Redesigning an antibody against an Arm DNA-binding domain

The target is an Arm DNA-binding domain-containing protein from Gammaproteobacteria, and the binder is an antibody variable fragment made of a heavy and a light chain. Domains of this kind typically help recombinase enzymes hold DNA. Both the structures and the verdicts on binding described here are computed predictions; nothing has been measured in the laboratory.

Target sequence: MAITDAWLRATQGKPYKGKPEVTHRDGLGVRVSPKGKITWIYRVIYLSKPIKMKLGEYPAMKMRDALRERDKKAELVMLGVDPRVGVNLS

Starting antibody, heavy and light chains: VH: QVQLVQSGAEVKKPGASVKVSCKASGYSSTLPIVNWVRQAPGQGLEWMGNINLNSGNTNYNEKFKNRVTMTRDTSTSTVYMELSSLRSEDTAVYYCAREYRGIFPYWGQGTLVTVSS VL: DIVMTQSPDSLAVSLGERATINCKSSQSLYDSDTGKNDLTWYQQKPGQPPKLLIYWADRRLSGVPDRFSGSGSGTDFTLTISSLQAEDVAVYYCQNSRTLPLTFGGGTKVEIK

The predicted pose of the binder on its target:
Amino acid sequence: MAITDAWLRATQGKPYKGKPEVTHRDGLGVRVSPKGKITWIYRVIYLSKPIKMKLGEYPAMKMRDALRERDKKAELVMLGVDPRVGVNLS
Amino acid sequence: QVQLVQSGAEVKKPGASVKVSCKASGYSSTLPIVNWVRQAPGQGLEWMGNINLNSGNTNYNEKFKNRVTMTRDTSTSTVYMELSSLRSEDTAVYYCAREYRGIFPYWGQGTLVTVSS
Amino acid sequence: DIVMTQSPDSLAVSLGERATINCKSSQSLYDSDTGKNDLTWYQQKPGQPPKLLIYWADRRLSGVPDRFSGSGSGTDFTLTISSLQAEDVAVYYCQNSRTLPLTFGGGTKVEIK
């Protein structure tokens, strides 16, 4: 399922009863709180283990920005670098 | 920063063997698979095989399977490629490269091996 | 084995003009588990090892100028240099990154006309 700009606008800041995590693609998704707080998340395999990290908050971080941050993290993994360096340590 | 430093150029006669080393200088490895790729003068790139620095497991290109041996020394973070029964067509630059899922983001400087009578 | 076929073998392009390099694989490089095409592009200048440019068909490595772009899927792929610069004179290789044996295209030599 792909996340759209329209869905993000309709969901942000409103009561939310859907799935707490919604997948976009290539490891990018969002976490949505019951009050409609939207957090961009990235899931990736690093050193044979699934890891998850926060990229930022919608609407301050829009879809284009989230995709760019996801791509930066994915490249770190390809280069053998822990993508969580300098942000969230999990 | 990741560096792969290879041993120096070699001149060999047909029928001999060559052993090329590749050391990961200053590297704390999260990319354990090292590949060997050769390039004959004026020609393209040819994959020879790989070795997992941690496990020692190898995969060889069938073309070289009976003549190539790859080994490693975990204490020095060094891998080795030995090619036996050398022929003039084995004259090439031999590269080591670190791998992420078939992608080679890091390459050694290359080692020229010349096989001549 | 997956055979990688590049065309043309050589290409002469005027400074500032577009260079287009084609790469065709004998089998699909699409990985349905990851949703990515396992096609990699390298640049090689004389006396130097190959240098990673593009991975997963269309992802440009950080530090590679944005005039370089990759496209295509399945079996047909393209590397484009939108405005050729003098420092882009090199041989370009595509690579099957999907299955062993890993295989390379024959290379495309790019020169200034």

Residues are numbered sequentially along each chain as shown. In the starting model, the antibody sits over a helical stretch of the target running from R70 to L79, and reaches the neighbouring loops at D26, L47 and G80. From the heavy chain, Y100, I103 and P105 in the third CDR loop lie against the target's M78, and Y106 sits on L79. T30 and L31, in the first loop, meet G80. From the light chain, L52 covers M78, while Y55, L61 and S62 gather around the acidic E75. Light R59 forms a salt bridge with the target's D71 but also lies near R70, which carries the same charge. The surface is thus mixed: greasy at M78 and L79, acidic at E75 and D71. Each variant below carries one swap and is compared with the current lead, which at first is this starting antibody.

The first variant is light L61F. L61 belongs to the second CDR loop of the light chain, where its greasy side chain rests against the target's E75. As a result of L61F, affinity toward the target is predicted to be lost, and by a wide margin, so L61 stays. The model does not place F61 reliably, so its new contacts can't be read. One possible reason is that the bulkier aromatic ring does not fit the space leucine fills.

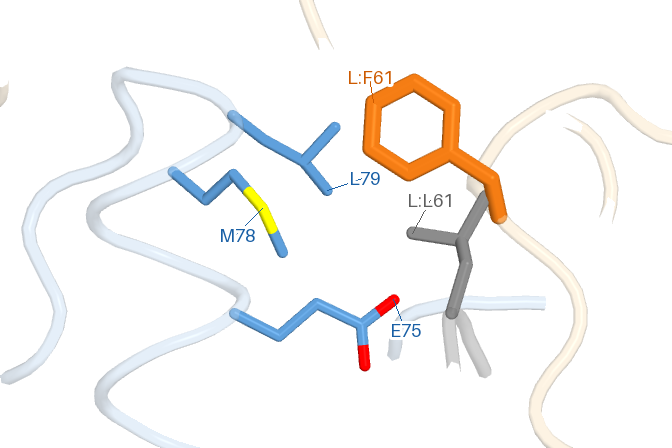
Light L61F, with the old side chain in gray, the new one in orange and the target's E75, M78 and L79 in blue. Throughout, dashed lines are the polar contacts of just the one model drawn; some don't hold up in repeat predictions, and the text doesn't count them.

Next comes light Y55R. Y55 lies at the edge of the light chain's second loop, where it hydrogen-bonds to the target's E75 and packs against both E75 and M78. For Y55R, predicted binding to the target is lower, and the lead is unchanged. The position of R55 is too uncertain to list contacts. Arginine's positive charge should suit E75, but it brings no aromatic ring, and that loss may matter more.

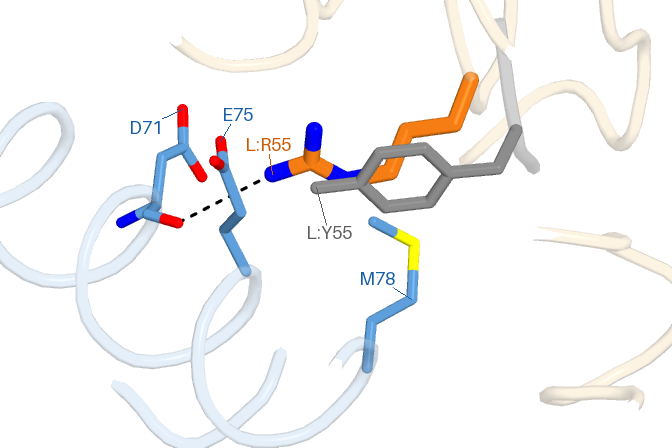
Light Y55R beside the target's D71, E75 and M78.

The next variant is heavy P105Y. P105 sits in the third heavy loop and rests on the target's M78. P105Y yields a binder that, compared to the current lead, is predicted to grip the target far less firmly, so proline is kept. No dependable placement emerges for Y105. Tyrosine is larger and lacks proline's rigid backbone, so the loop may no longer hold its shape here.

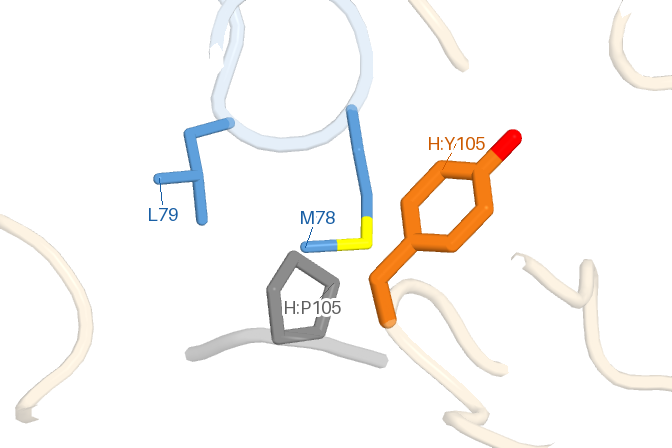
Heavy P105Y beside the target's M78 and L79.

Heavy Y100V changes another residue of the same loop. Y100 lays its aromatic side chain against the target's V77 and M78. As a result of Y100V, affinity toward the target is expected to be lost, again by a large amount, and Y100 remains. The model is unsure where V100 goes. Valine is greasy too, but much smaller and not aromatic, so it probably covers less of this patch.

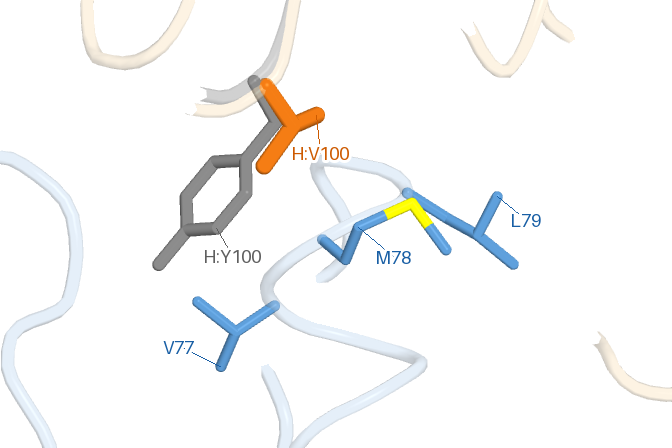
Heavy Y100V, laid onto the earlier design's pose, beside the target's V77, M78 and L79.

Heavy T30N moves to the first heavy loop. T30 packs against the target's L47 and G80, and its side chain hydrogen-bonds to the backbone of G80. For T30N, binding to the target is predicted to be higher, and N30 is carried forward in the new lead. N30 keeps all of those contacts and adds packing against Y46, on a neighbouring strand. Asparagine's slightly larger polar side chain plausibly allows the extra reach.

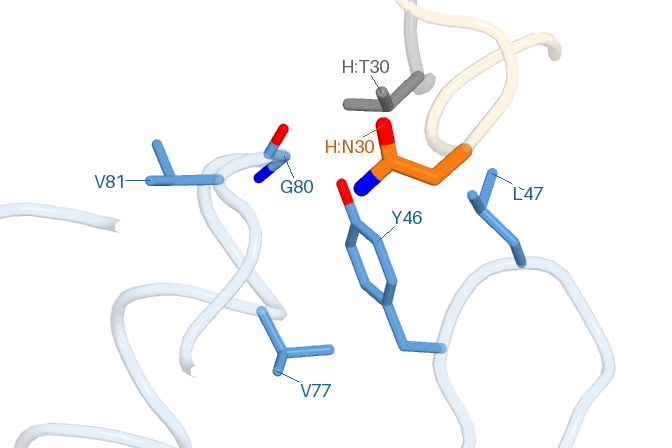
Heavy T30N beside the target's Y46, L47, V77, G80 and V81.

Light Y55R is now tried again, this time on the lead that carries N30. Y55 still hydrogen-bonds to the target's E75 and packs on E75 and M78. The swap yields a binder that, compared to the current lead, is modelled to grip the target far less firmly, and Y55 stays. R55 again has no trustworthy position. The same inference holds in this background: a favourable charge does not seem to replace the aromatic ring.

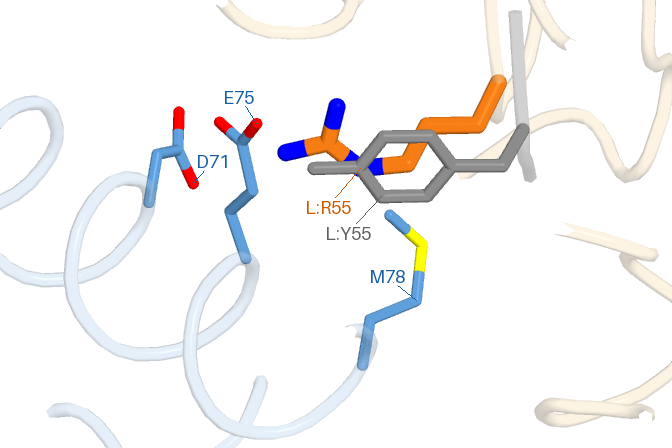
Light Y55R, on the lead carrying heavy N30, beside the target's D71, E75 and M78.

The next variant is light S62Y. S62, in the second light loop, hydrogen-bonds to the target's E75 through both its backbone and its side chain. As a result of S62Y, affinity toward the target is predicted to be lost, with a large drop, so serine is retained. Where Y62 settles is unclear. Tyrosine also has a hydroxyl, but it is far larger than serine, and that bulk may disturb a close contact.

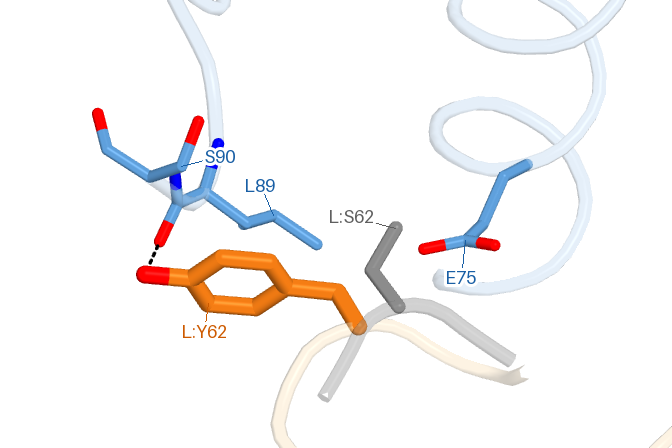
Light S62Y beside the target's E75, L89 and S90.

Light L61M returns to the leucine that packs on the target's E75. Methionine is also greasy, and closer to leucine in size than phenylalanine is. For L61M, predicted binding to the target is much lower, and L61 remains in the lead. M61 can't be placed with confidence. Since a swap this mild is also disfavoured, bulk alone can't be the explanation; leucine's particular branched shape may matter.

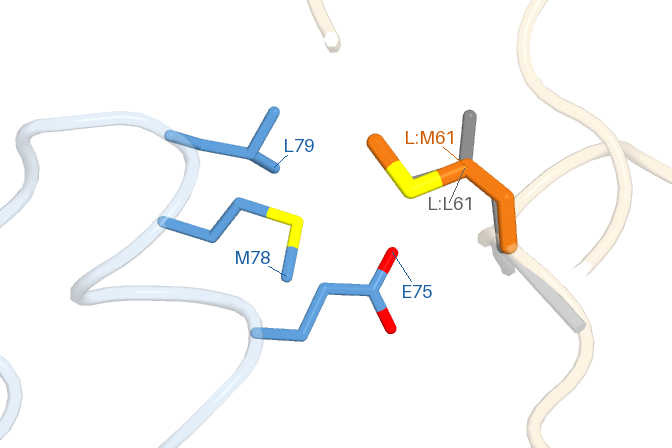
Light L61M beside the target's E75, M78 and L79.

Light R60Y alters the residue just before it. R60 only grazes the target's E75. R60Y yields a binder that, compared to the current lead, is expected to grip the target far less firmly, so R60 is kept. The model leaves Y60 without a reliable position. The swap removes a positive charge near an acidic residue, which may contribute, but so slight a contact does not really account for so large a fall.

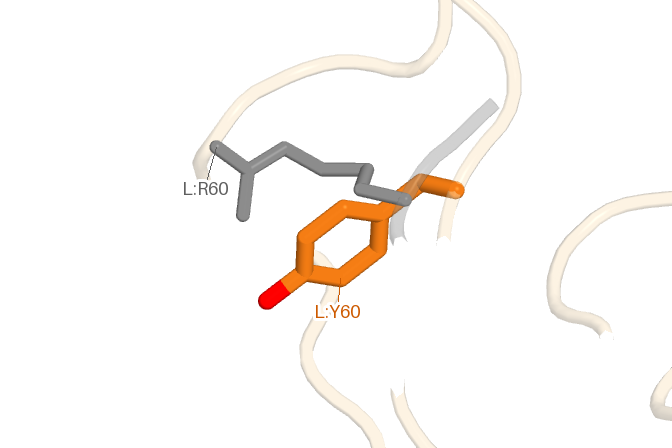
Light R60Y, where no target residue is close enough to be drawn.

Heavy P105I goes back to the proline of the third heavy loop, which in the current lead makes only light contact with the target's M78 and L79. As a result of P105I, affinity toward the target is computed to be lost, heavily, and P105 stays. The placement of I105 is unresolved. Isoleucine is greasy enough for this patch, so the missing feature may be proline's rigidity, which tyrosine lacked as well.

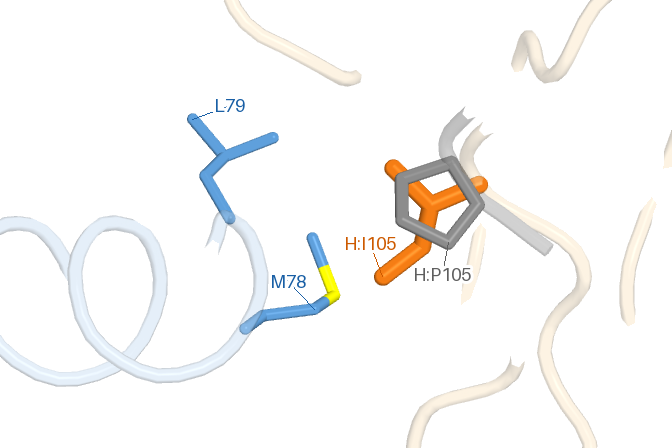
Heavy P105I beside the target's M78 and L79.

Light Y55T offers the tyrosine position a small side chain that still carries a hydroxyl. Y55 hydrogen-bonds to the target's E75 and packs on E75 and M78. For Y55T, predicted binding to the target is much lower, and tyrosine remains. No firm position is found for T55. Threonine could in principle still hydrogen-bond, which again suggests that the aromatic ring is what this site needs.

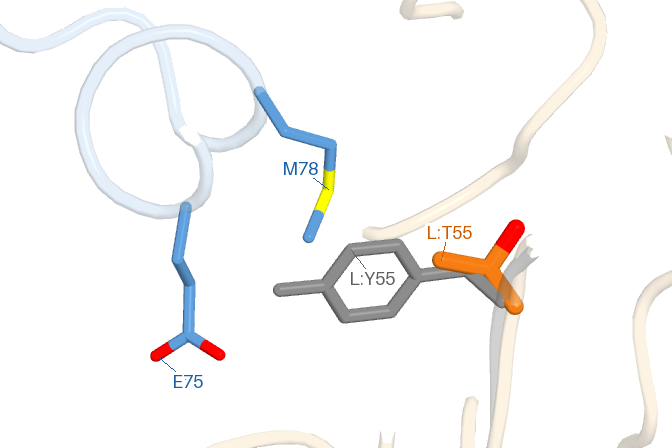
Light Y55T, laid onto the earlier design's pose, beside the target's E75 and M78.

Light K36P changes the first light loop, where K36 lies at the fringe of the target's D26. K36P yields a binder that, compared to the current lead, is predicted to grip the target about as firmly, so it is not carried forward. P36 still just reaches D26. Elsewhere, light R59 gains a salt bridge with D26 while light Y55 loses its packing on E75. These shifts may roughly offset each other.

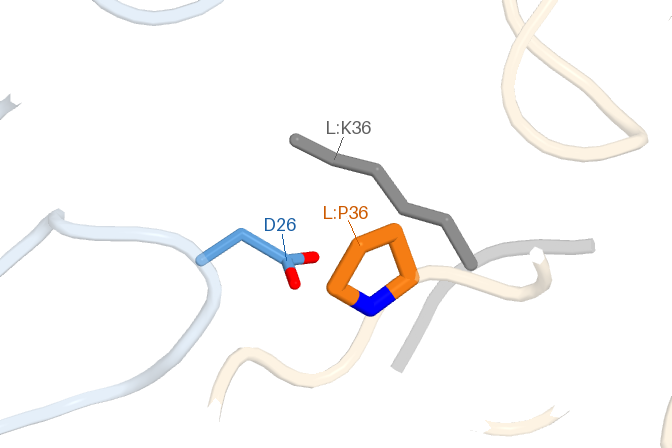
Light K36P beside the target's D26.

Heavy Y106N comes next. Y106, in the third heavy loop, packs on the target's L79, and its side chain hydrogen-bonds to that residue's backbone. As a result of Y106N, affinity toward the target is predicted to be lost, and Y106 is kept. N106 has no lasting contact with the target, though heavy R98 gains a hydrogen bond to the backbone of M78. Asparagine is small and polar, a likely poor partner for greasy L79.

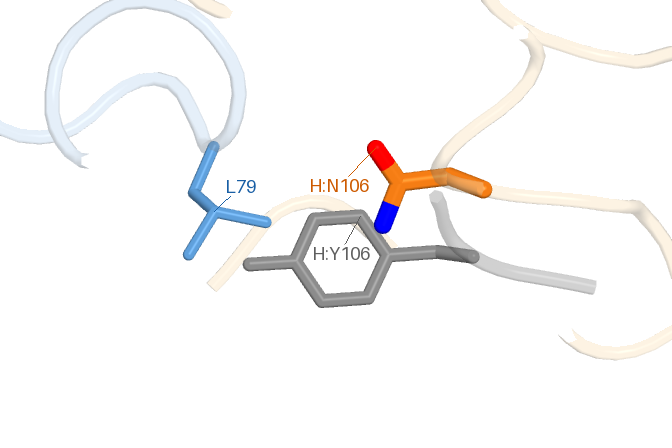
Heavy Y106N beside the target's L79.

Heavy S28G trims a serine in the first heavy loop that only brushes the target's G80. For S28G, binding to the target is predicted to be steady, and the lead does not change. G28 has no stable contact with the target. So little was touching here that removing the side chain probably costs little.

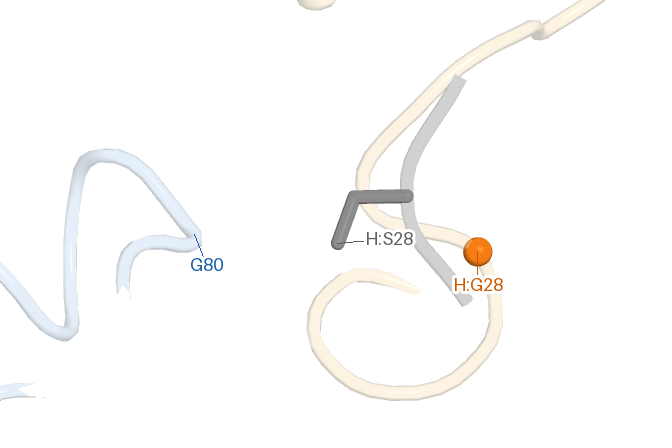
Heavy S28G beside the target's G80.

Light R60H tests histidine at the arginine that grazes the target's E75. R60H yields a binder that, compared to the current lead, is modelled to grip the target far less firmly, and R60 stays. H60 has no well-defined position. Histidine is mostly neutral at ordinary pH, so this swap, like tyrosine before it, weakens the positive charge near E75, though that remains only a partial explanation.

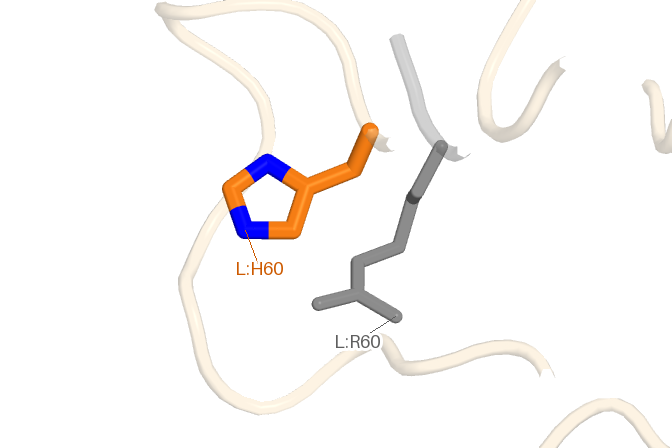
Light R60H, where no target residue is close enough to be drawn.

Heavy Y106F keeps the aromatic ring of Y106 but drops the hydroxyl. Y106 packs on the target's L79 and hydrogen-bonds to its backbone. As a result of Y106F, affinity toward the target is predicted to be gained, and F106 joins N30 in the new lead. F106 still packs on L79, without the hydrogen bond. Elsewhere, heavy R101 gains a salt bridge with D26, light S32 a backbone hydrogen bond to R25, and light T34 packing on D26, while heavy L31 loses G80 and heavy Y100 loses V77. A greasier ring suits L79, but the wider shifts may contribute as much.

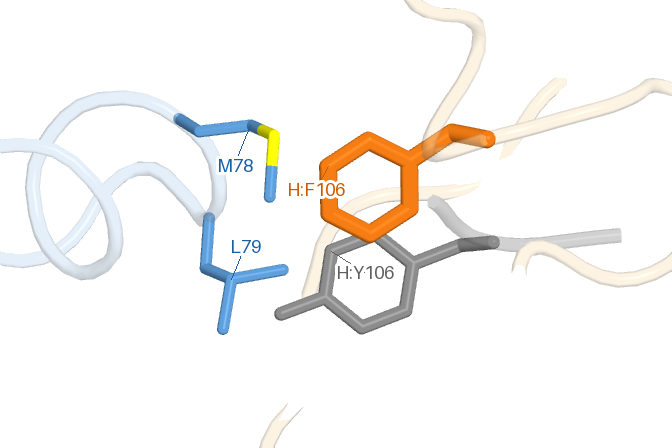
Heavy Y106F beside the target's M78 and L79.

Heavy S28T revisits the first heavy loop, where S28 has no steady contact with the target in the current lead. For S28T, predicted binding to the target is steady, and serine is kept. T28 makes no steady contact either, which fits a position that contributes little directly.

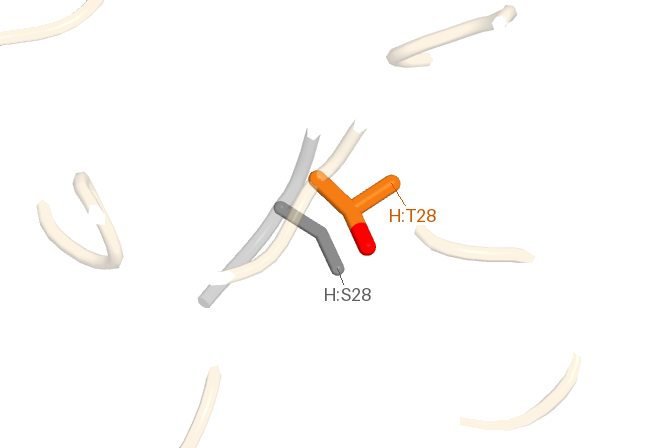
Heavy S28T, where no target residue is close enough to be drawn.

Light R59H changes the arginine that forms a salt bridge with the target's D71. R59H yields a binder that, compared to the current lead, is predicted to grip the target more firmly, and H59 is carried forward. H59 hydrogen-bonds to D71 and packs against it. Histidine's ring offers both kinds of contact, and its weaker charge may sit more easily near the target's R70, although the contacts alone don't show why this beats a salt bridge.

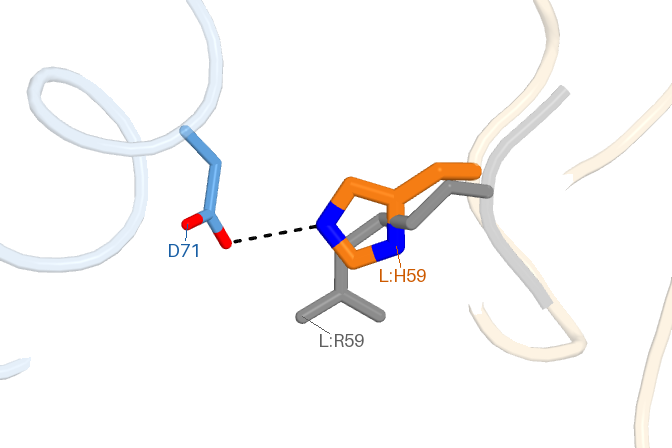
Light R59H beside the target's D71.

The overall best design therefore carries three swaps: heavy T30N, heavy Y106F and light R59H. It is predicted to bind far better than the starting antibody, with moderate confidence in its modelled interface.

Final antibody, heavy and light chains: VH: QVQLVQSGAEVKKPGASVKVSCKASGYSSNLPIVNWVRQAPGQGLEWMGNINLNSGNTNYNEKFKNRVTMTRDTSTSTVYMELSSLRSEDTAVYYCAREYRGIFPFWGQGTLVTVSS VL: DIVMTQSPDSLAVSLGERATINCKSSQSLYDSDTGKNDLTWYQQKPGQPPKLLIYWADHRLSGVPDRFSGSGSGTDFTLTISSLQAEDVAVYYCQNSRTLPLTFGGGTKVEIK

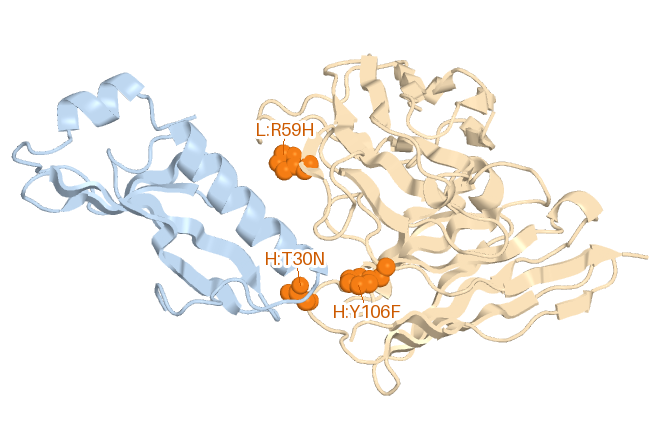
The whole final complex, with the target in pale blue, the antibody in pale orange, and the side chains that differ from the start, heavy N30 and F106 and light H59, as orange spheres.

What, then, does this target want from a binder? The predictions favor an aromatic and greasy cover over M78 and L79. Heavy Y100 should stay large and aromatic rather than shrink to valine. Heavy 106 favors phenylalanine: it does better than tyrosine, and small, polar asparagine does worse. Heavy P105 is best left alone, since both tyrosine and isoleucine are strongly disfavoured there. Heavy I103 and light L52 also rest on M78 in the final model, but neither has been tested.

Around the acidic E75, the predictions favor an aromatic residue that can also hydrogen-bond at light 55, leucine at light 61 and small serine at light 62. Avoid arginine or threonine at 55, phenylalanine or methionine at 61, and tyrosine at 62. Light R60 is also best kept, though its faint contact leaves the reason open.

At D71, histidine at light 59 is favored over arginine. At heavy 30, asparagine is favored over threonine; in the final model it packs on Y46 and hydrogen-bonds to the backbone of V77. Each of the three accepted swaps helps on the lead of its moment, but the later two were never tried alone on the starting antibody, so their separate worth there is unknown.

Heavy S28 appears tolerant of change and offers little to gain. Light K36 could become proline at no clear cost in an earlier lead, but in the final model it forms salt bridges with D26 and D71, so that freedom may no longer hold.